# Reshaping a nanobody against ferredoxin

A single glutamate was the only charged residue in the site examined here on ferredoxin, a small electron-transfer protein. The rest of the site consisted of alanines, glycines, prolines, a cysteine and a few larger nonpolar side chains.

Target sequence: MGKYKLEHDRPNCIGCGACAAVCPEFWEMVEDGKSDIKGAPTRSDHWQEAEFDEKDFEGNKEAADACPVNVIHITNKETGEKVI

Starting nanobody (VHH): QVQLQESGGGLVQAGGSLRLSCAASGRTLSILAMGWFRQAPGKEREFVAAIIWFAGVTKYVDSVKGRFTISRDNSKNTVYLEMNSLKPEDTAVYYCGAIIDYRYRITRREAYDYWGQGTQVTVSS

The two are predicted to dock like this:
């Protein structure tokens, strides 16, 4: 199990491409013009979530920081702290 | 299918400024991002700066932060690199690149599908 939870408020994604540009290991642009977390299922509220370990923190933090509408969220699962 | 043409290089004294331009032509609607790399003699081509075309989000290598500014002019399909407070260490051939598909990090040379021919920047002490 990963140390961090990665969430994507996909309905509010504007398709800017920044997350895929800085973290293509986790993020890809898809045919409706929005981004996906690679391999993540879509929840009933249309959000996506995945888990990742410390080695991928810098890349996913960079993706979240680059998002102009702030729809990417990271939670530390050990502490419950919302990182972003 | 995308052609890139750099310009604006030259010889400048340390502390001086230059503005590089990279004009894109061809299938420019496919361009997702553009960036600048540089190559000094005997070294590999290294990342300098990039801009995500539609979002305007920029990325810089640490050694140029605060001195270089990347920008775009959508009406001319042109990206610029404004280079201030130039140092002899900035001496290199500067290459413009374009990305049409995000497969690698934008800071990696392998992310860029098209390249220009390069423009020489020489900073004298």

All structures and outcomes came from comparing computer-predicted complexes, and none was measured. Numbering runs sequentially along each chain rather than by an antibody scheme. The starting nanobody had no reliable modeled placement on the target, and each trial was built on the current lead and compared with it.

## 1. Binder positions 55 and 59

Logged p.Ala55Phe/p.Lys59Phe. Predicted affinity for the target: greatly improved. Both changes lay in CDR2, and the nanobody now settled into a defined position. Phe55 covered the target's Ile14, Gly15 and Cys16 loop, while Phe59 rested against its helical Val22 and Ala66. Broad nonpolar rings plausibly suited these surfaces better than a tiny alanine and a charged lysine, though the credit could not be divided. This became the current lead.

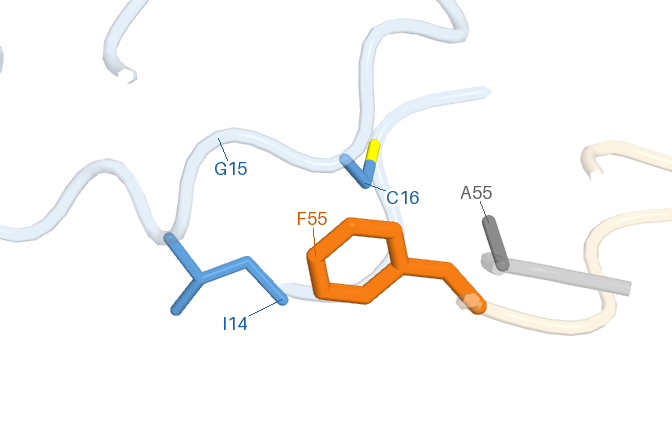
p.Ala55Phe beside target Ile14, Gly15 and Cys16, with the old side chain gray, the new one orange and target residues blue. In every panel, a dashed line is a polar contact in that particular model; some don't hold up in repeat predictions, and the text doesn't count them.

## 2. Binder positions 55 and 59

The p.Phe55Ile/p.Phe59Val variant was a drop, predicted to bind far worse. With the rings gone from target residues 14 to 16, Val22 and Ala66, no dependable complex emerged. Both replacements were hydrophobic, which suggested that size or shape also mattered at one or both positions.

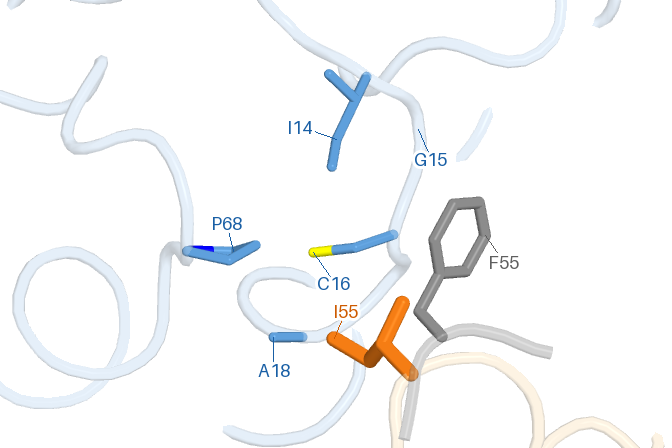
p.Phe55Ile with target Ile14, Gly15, Cys16, Ala18 and Pro68.

## 3. Binder positions 59 and 104

The model estimated that p.Phe59Tyr/p.Tyr104Gln sharply diminished binding. Phe59 had lain against target Val22 and Ala66, whereas Tyr104, in CDR3, had only grazed Ala21 and Pro24. The variant could not be placed reliably. A hydroxyl may have been unwelcome at the nonpolar contact made by 59, but the glutamine could also have contributed.

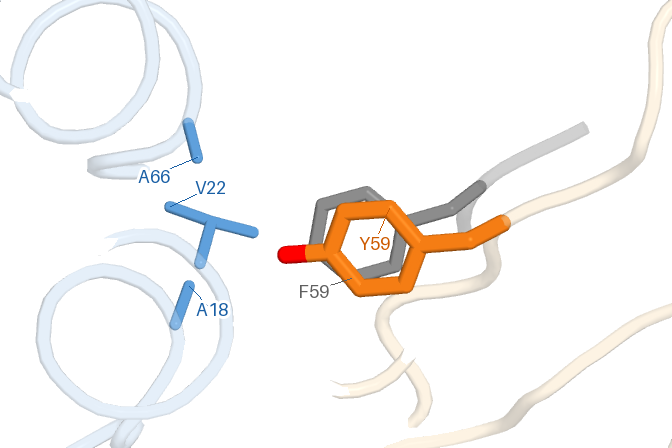
p.Phe59Tyr near target Ala18, Val22 and Ala66.

## 4. Binder positions 57 and 104

When p.Val57Thr/p.Tyr104Phe was modeled, the complex was destabilized. Val57, in CDR2, had brushed target Ala18 and Ala66, and the more polar threonine brushed only Ala18. Phe104 kept tyrosine's faint contact with Ala21 and Pro24. Such small differences did not clearly explain the decline.

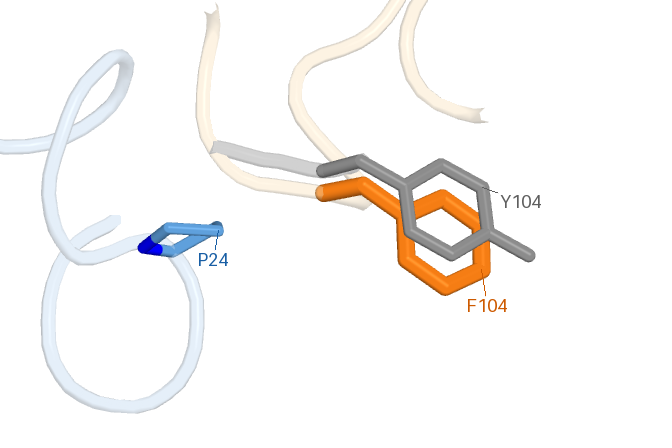
p.Tyr104Phe next to target Pro24.

## 5. Binder positions 103 and 105

With p.Arg103Trp/p.Arg105Tyr in place, predicted engagement was much poorer than for the current lead. Of these CDR3 arginines, Arg103 had only skimmed target Pro24, but Arg105 had formed a salt bridge with Glu62. Neither aromatic could supply that charge, a possible reason why the model found no convincing arrangement.

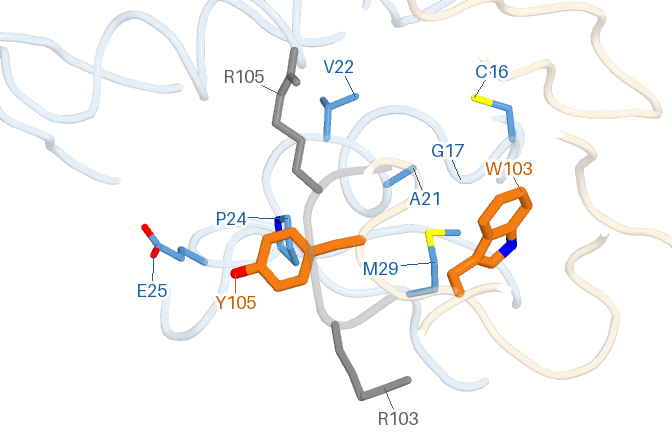
p.Arg105Tyr and p.Arg103Trp among target residues including Ala21, Val22 and Pro24.

## 6. Binder positions 102 and 105

Logged p.Tyr102Gly/p.Arg105His. Predicted affinity: much worsened. Tyr102, in CDR3, had spread across target Gly17, Ala20, Ala21 and Met29, and glycine left no side chain to cover them. Histidine, shorter than arginine and mostly neutral, was an unlikely partner for Glu62. Either loss might have accounted for the lack of a stable placement.

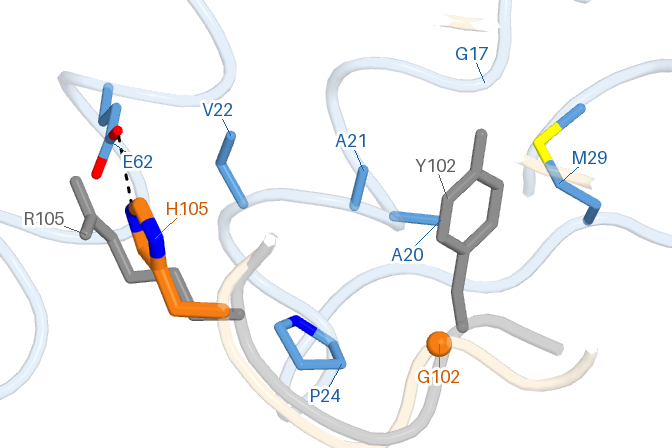
p.Arg105His and p.Tyr102Gly with target residues including Ala20, Ala21, Met29 and Glu62.

## 7. Binder positions 55 and 59

The p.Phe55Ser/p.Phe59Tyr variant was another drop, with far weaker predicted binding. Small, polar serine replaced the ring over target residues 14 to 16, and tyrosine again brought a hydroxyl to the position facing Val22 and Ala66. No trustworthy complex formed. As in trial 3, tyrosine's own effect could not be separated from its companion's.

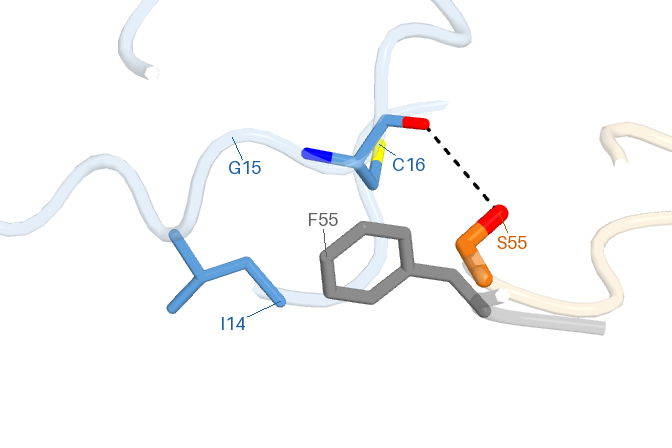
p.Phe55Ser beside target Ile14, Gly15 and Cys16.

## 8. Binder positions 55 and 59

The model estimated that p.Phe55Tyr/p.Phe59Gly greatly reduced binding. Position 55 kept a ring of the kind that had covered the target's Ile14 loop, but glycine removed the side chain that had met Val22 and Ala66. The nanobody's position became uncertain, suggesting that tyrosine at 55 could not make up for an empty 59.

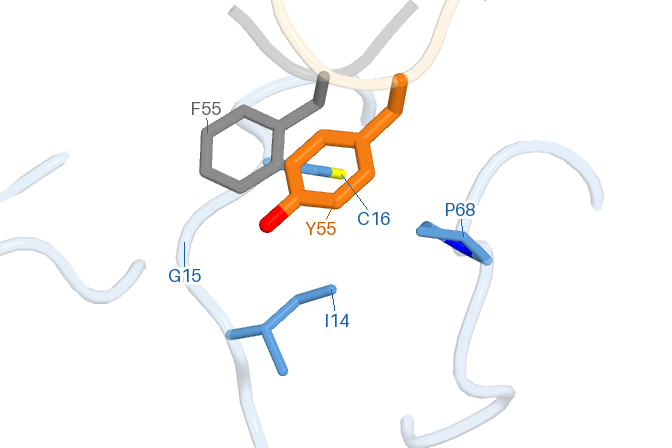
p.Phe55Tyr with target Ile14, Gly15, Cys16 and Pro68.

## 9. Binder positions 57 and 104

When p.Val57Pro/p.Tyr104Lys was modeled, the complex was essentially unaffected. Proline sat more firmly on target Ala18 than valine had, but gave up the light touch on Ala66. Lys104 grazed Ala21 and Pro24 just as tyrosine had. Tolerating such different chemistry suggested that 104 was peripheral. The current lead was kept.

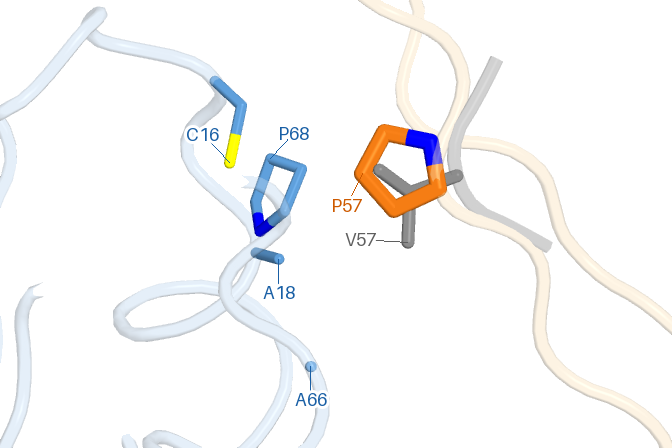
p.Val57Pro near target Cys16, Ala18, Ala66 and Pro68.

## 10. Binder positions 105 and 106

With p.Arg105Ile/p.Ile106Leu in place, the target was predicted to be engaged less well than by the current lead. Ile105 leaned on target Val22 but had no salt bridge to Glu62. Leu106, also in CDR3, preserved isoleucine's packing and backbone-to-backbone hydrogen bond with Ala21, and reached Val22 too. The added nonpolar contact apparently did not repay the lost charge pair.

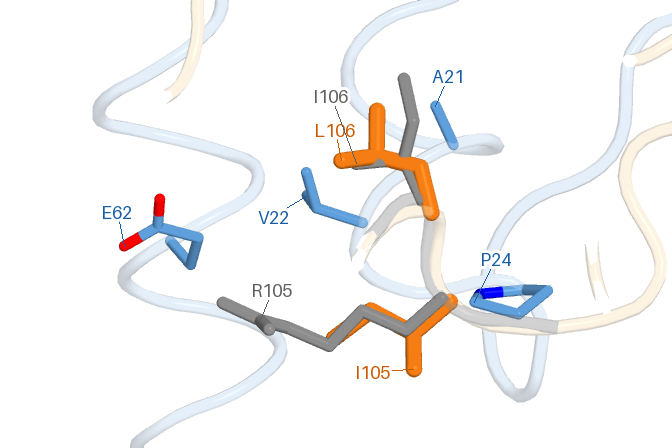
p.Arg105Ile and p.Ile106Leu with target Ala21, Val22, Pro24 and Glu62.

## 11. Binder positions 55 and 59

Logged p.Phe55Tyr/p.Phe59Leu. Predicted affinity: worsened. Tyr55 stayed against target Ile14 and Cys16 and hydrogen-bonded to the Ile14 backbone, but no longer covered Gly15. Leu59 lost Ala66 and only just reached Val22.

This variant differed from trial 8 solely in having leucine instead of glycine at 59, and it kept a defined placement. That pointed to the value of nonpolar bulk there.

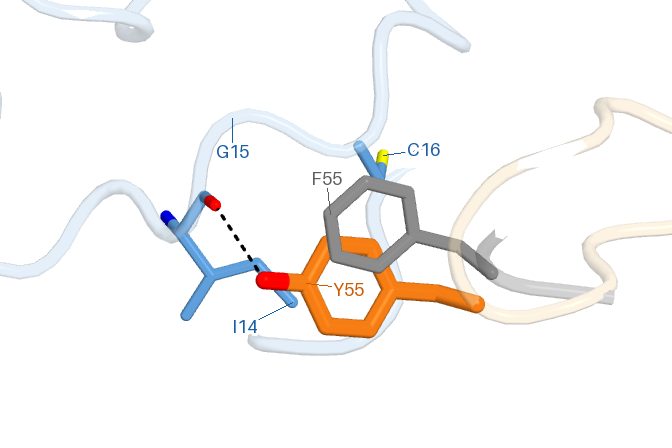
p.Phe55Tyr against target Ile14, Gly15 and Cys16.

## 12. Binder positions 55 and 57

The p.Phe55Leu/p.Val57Met variant was a drop, expected to bind worse. Leu55 made only glancing contact with target Ile14, Cys16 and Pro68. Met57 settled against Cys16 and Ala18, and the binder's unchanged Phe54 gained contact with Gly15 and Cys16. These neighbors seemingly could not replace a flat ring lying along the loop.

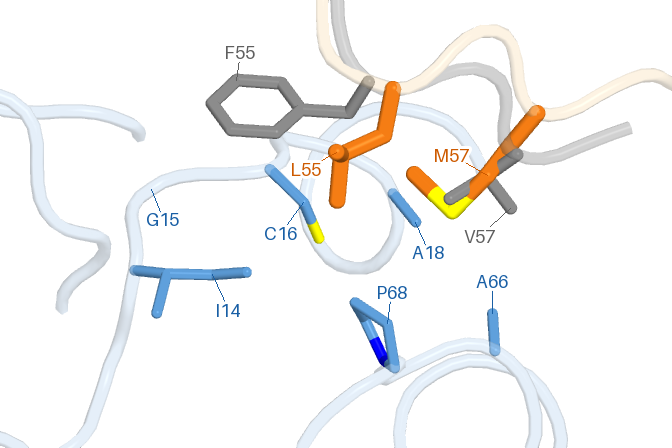
p.Phe55Leu and p.Val57Met with target residues including Ile14, Cys16, Ala18 and Pro68.

## 13. Binder positions 102 and 106

The model estimated that p.Tyr102Met/p.Ile106Phe severely diminished binding, leaving no credible complex. Flexible methionine may have covered target Gly17, Ala20, Ala21 and Met29 less well than the tyrosine ring. A bulky phenylalanine might also have disturbed the close backbone approach of 106 to Ala21.

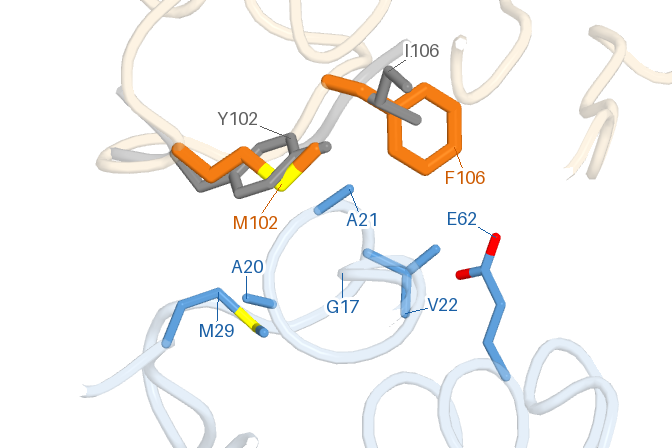
p.Tyr102Met and p.Ile106Phe with target residues including Gly17, Ala20, Ala21 and Met29.

## 14. Binder positions 52 and 105

When p.Ile52Leu/p.Arg105Lys was modeled, the complex was stabilized. In CDR2, Leu52 kept isoleucine's contact with target Ala18 and extended it to Gly17. Lys105 retained the Glu62 salt bridge while also lying against Val22, plausibly through its hydrocarbon stretch. The binder's Val57 gained contact with Cys16 as well.

Packing thus grew without sacrificing the charge pair, although neither change was tested alone. Both were carried forward in the new current lead.

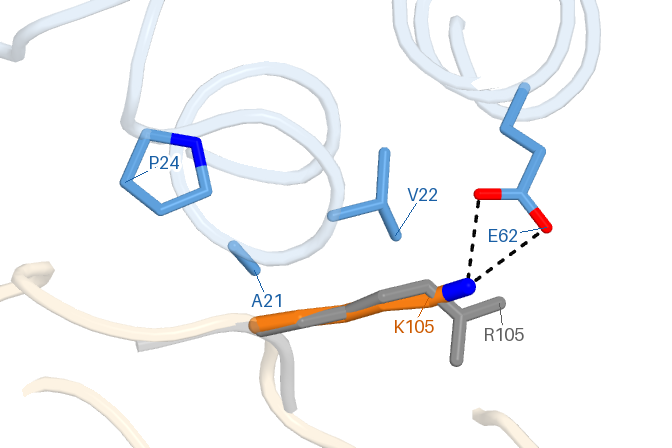
p.Arg105Lys near target Ala21, Val22, Pro24 and Glu62.

## 15. Binder positions 55 and 102

With p.Phe55Asn/p.Tyr102Asn in place, modeled engagement fell far below that of the current lead. Short polar amides replaced the rings over target residues 14 to 16 and over Ala20, Ala21 and Met29. They probably offered too little nonpolar surface, and the nanobody had no secure placement.

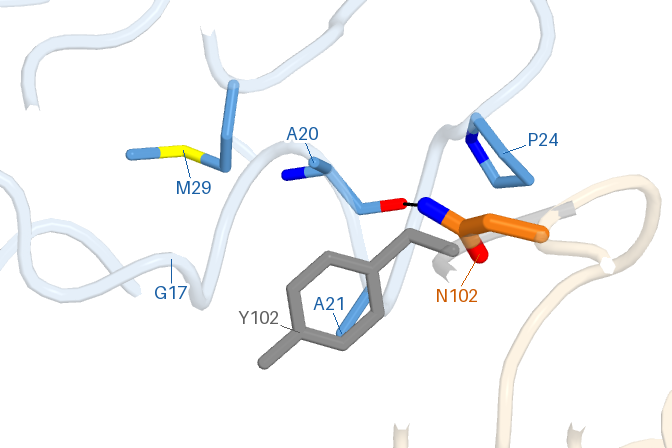
p.Tyr102Asn with target Gly17, Ala20, Ala21, Pro24 and Met29.

## 16. Binder positions 54 and 57

Logged p.Phe54Arg/p.Val57Glu. Predicted affinity: greatly worsened. Phe54, in CDR2, had lightly touched target Gly15 and Cys16. Arginine pressed against Gly15 and hydrogen-bonded to the backbones of Gly15 and Gly33, while Glu57 kept valine's contact with Cys16. The contacts alone did not explain the fall. One possibility was the cost of stripping water from charged groups at a largely nonpolar surface.

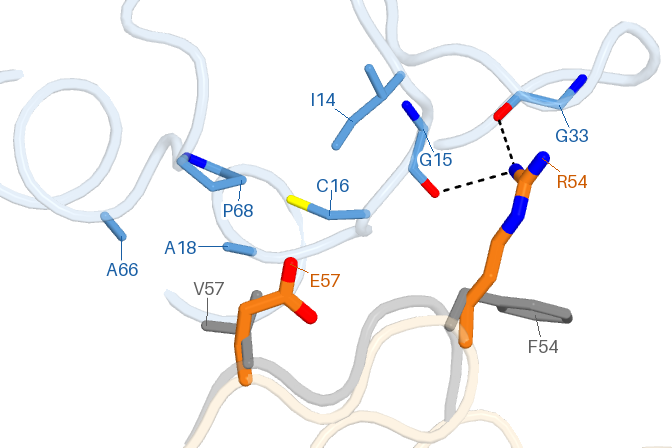
p.Val57Glu and p.Phe54Arg with target residues including Gly15, Cys16, Ala18 and Gly33.

## 17. Binder positions 54 and 102

The p.Phe54Ile/p.Tyr102Phe variant was a drop, with weaker computed binding. Ile54 had no persistent contact with the target, while Phe102 matched tyrosine's coverage of Ala20, Ala21 and Met29. Elsewhere, binder Val57 left target Cys16, and binder Phe59 left Ala66. CDR2 seemed to have loosened, though either change could have caused that.

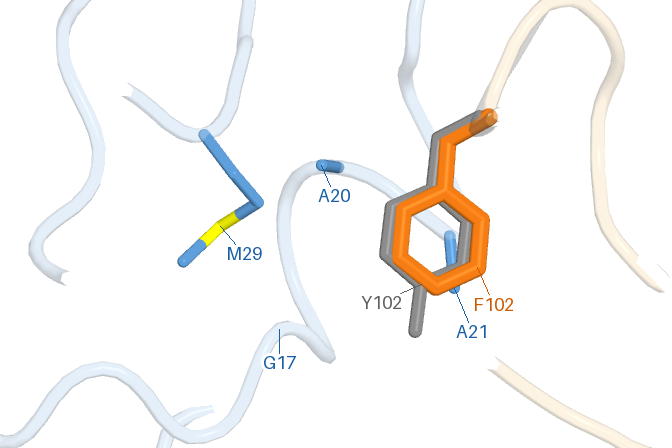
p.Tyr102Phe against target Gly17, Ala20, Ala21 and Met29.

## 18. Binder positions 54 and 106

The model estimated that p.Phe54Arg/p.Ile106Arg greatly weakened binding. Long, charged side chains replaced the ring near target Gly15 and Cys16 and the isoleucine on Ala21, and no reliable complex remained. Arginine could in principle make the same backbone hydrogen bond at 106, so side-chain fit there or at 54 was the likelier problem.

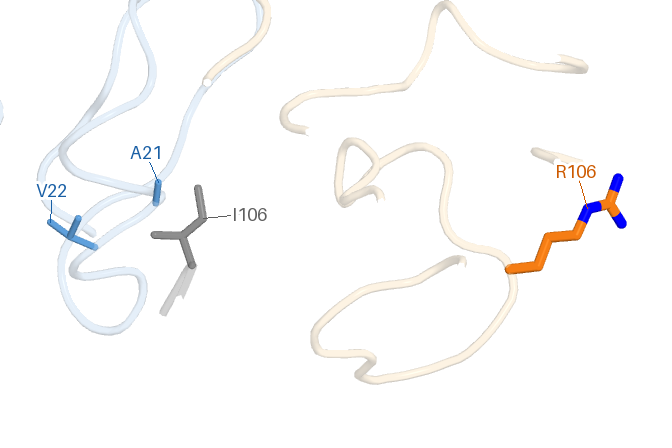
p.Ile106Arg near target Ala21 and Val22, with the variant laid onto the earlier design's pose.

## 19. Binder positions 102 and 104

When p.Tyr102Lys/p.Tyr104Phe was modeled, the complex was severely destabilized and its geometry became uncertain. Position 104 had only skimmed target Ala21 and Pro24, and phenylalanine there had allowed a defined complex in trial 4. Suspicion therefore fell mainly on Lys102, which put a charge in place of the ring covering Ala20, Ala21 and Met29.

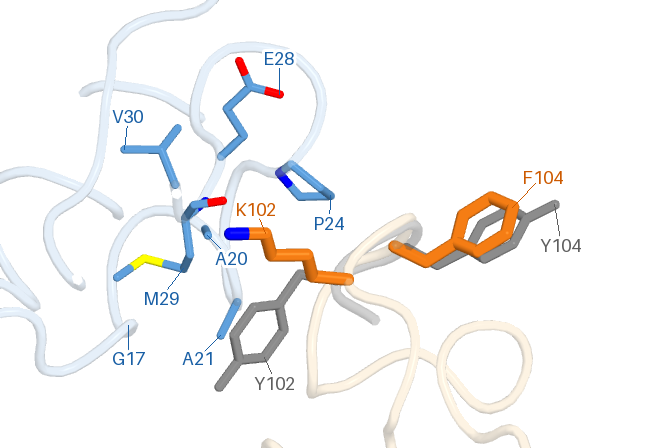
p.Tyr102Lys and p.Tyr104Phe, laid onto the earlier design's pose, with target residues including Ala20, Ala21, Pro24 and Met29.

## What the predictions favored

The best design came from trial 14 and carried p.Ile52Leu/p.Ala55Phe/p.Lys59Phe/p.Arg105Lys. It was predicted to bind far better than the start, with moderate confidence in the interface.

Final sequence: QVQLQESGGGLVQAGGSLRLSCAASGRTLSILAMGWFRQAPGKEREFVAAILWFFGVTFYVDSVKGRFTISRDNSKNTVYLEMNSLKPEDTAVYYCGAIIDYRYKITRREAYDYWGQGTQVTVSS

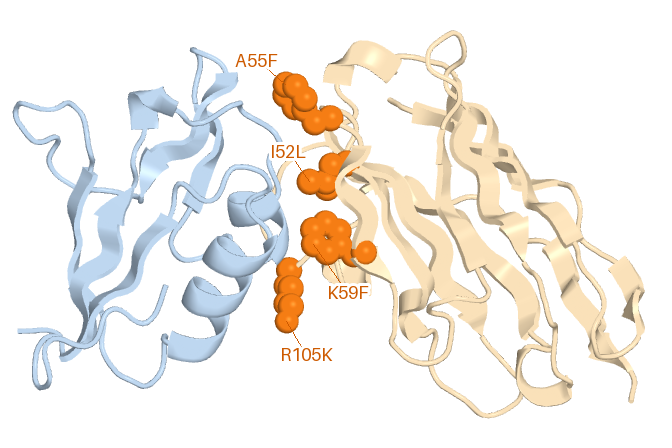
The whole final complex, with the target pale blue, the binder pale orange and side chains that differ from the start shown as orange spheres.

The predictions favored three aromatic rings on the binder: Phe55 over target Ile14, Gly15 and Cys16, Phe59 over Ala18, Val22 and Ala66, and Tyr102 over Ala20, Ala21 and Met29. Medium-sized nonpolar residues filled in around them, with Leu52 on Gly17 and Ala18, Val57 on Cys16, and Ile106 on Ala21, where it also made a backbone hydrogen bond. At 105, the preference was for a long, positive side chain paired with target Glu62, and lysine also reached Val22. Position 104 appeared more forgiving.

Because changes came in pairs, these individual preferences remained inferences. The predictions argued against replacing the three rings with smaller or nonaromatic residues, adding a hydroxyl at 59, removing the charge at 105, or introducing charges at 54, 57, 102 or 106. New hydrogen bonds did not rescue variants that gave up nonpolar side chains or their fit against this target.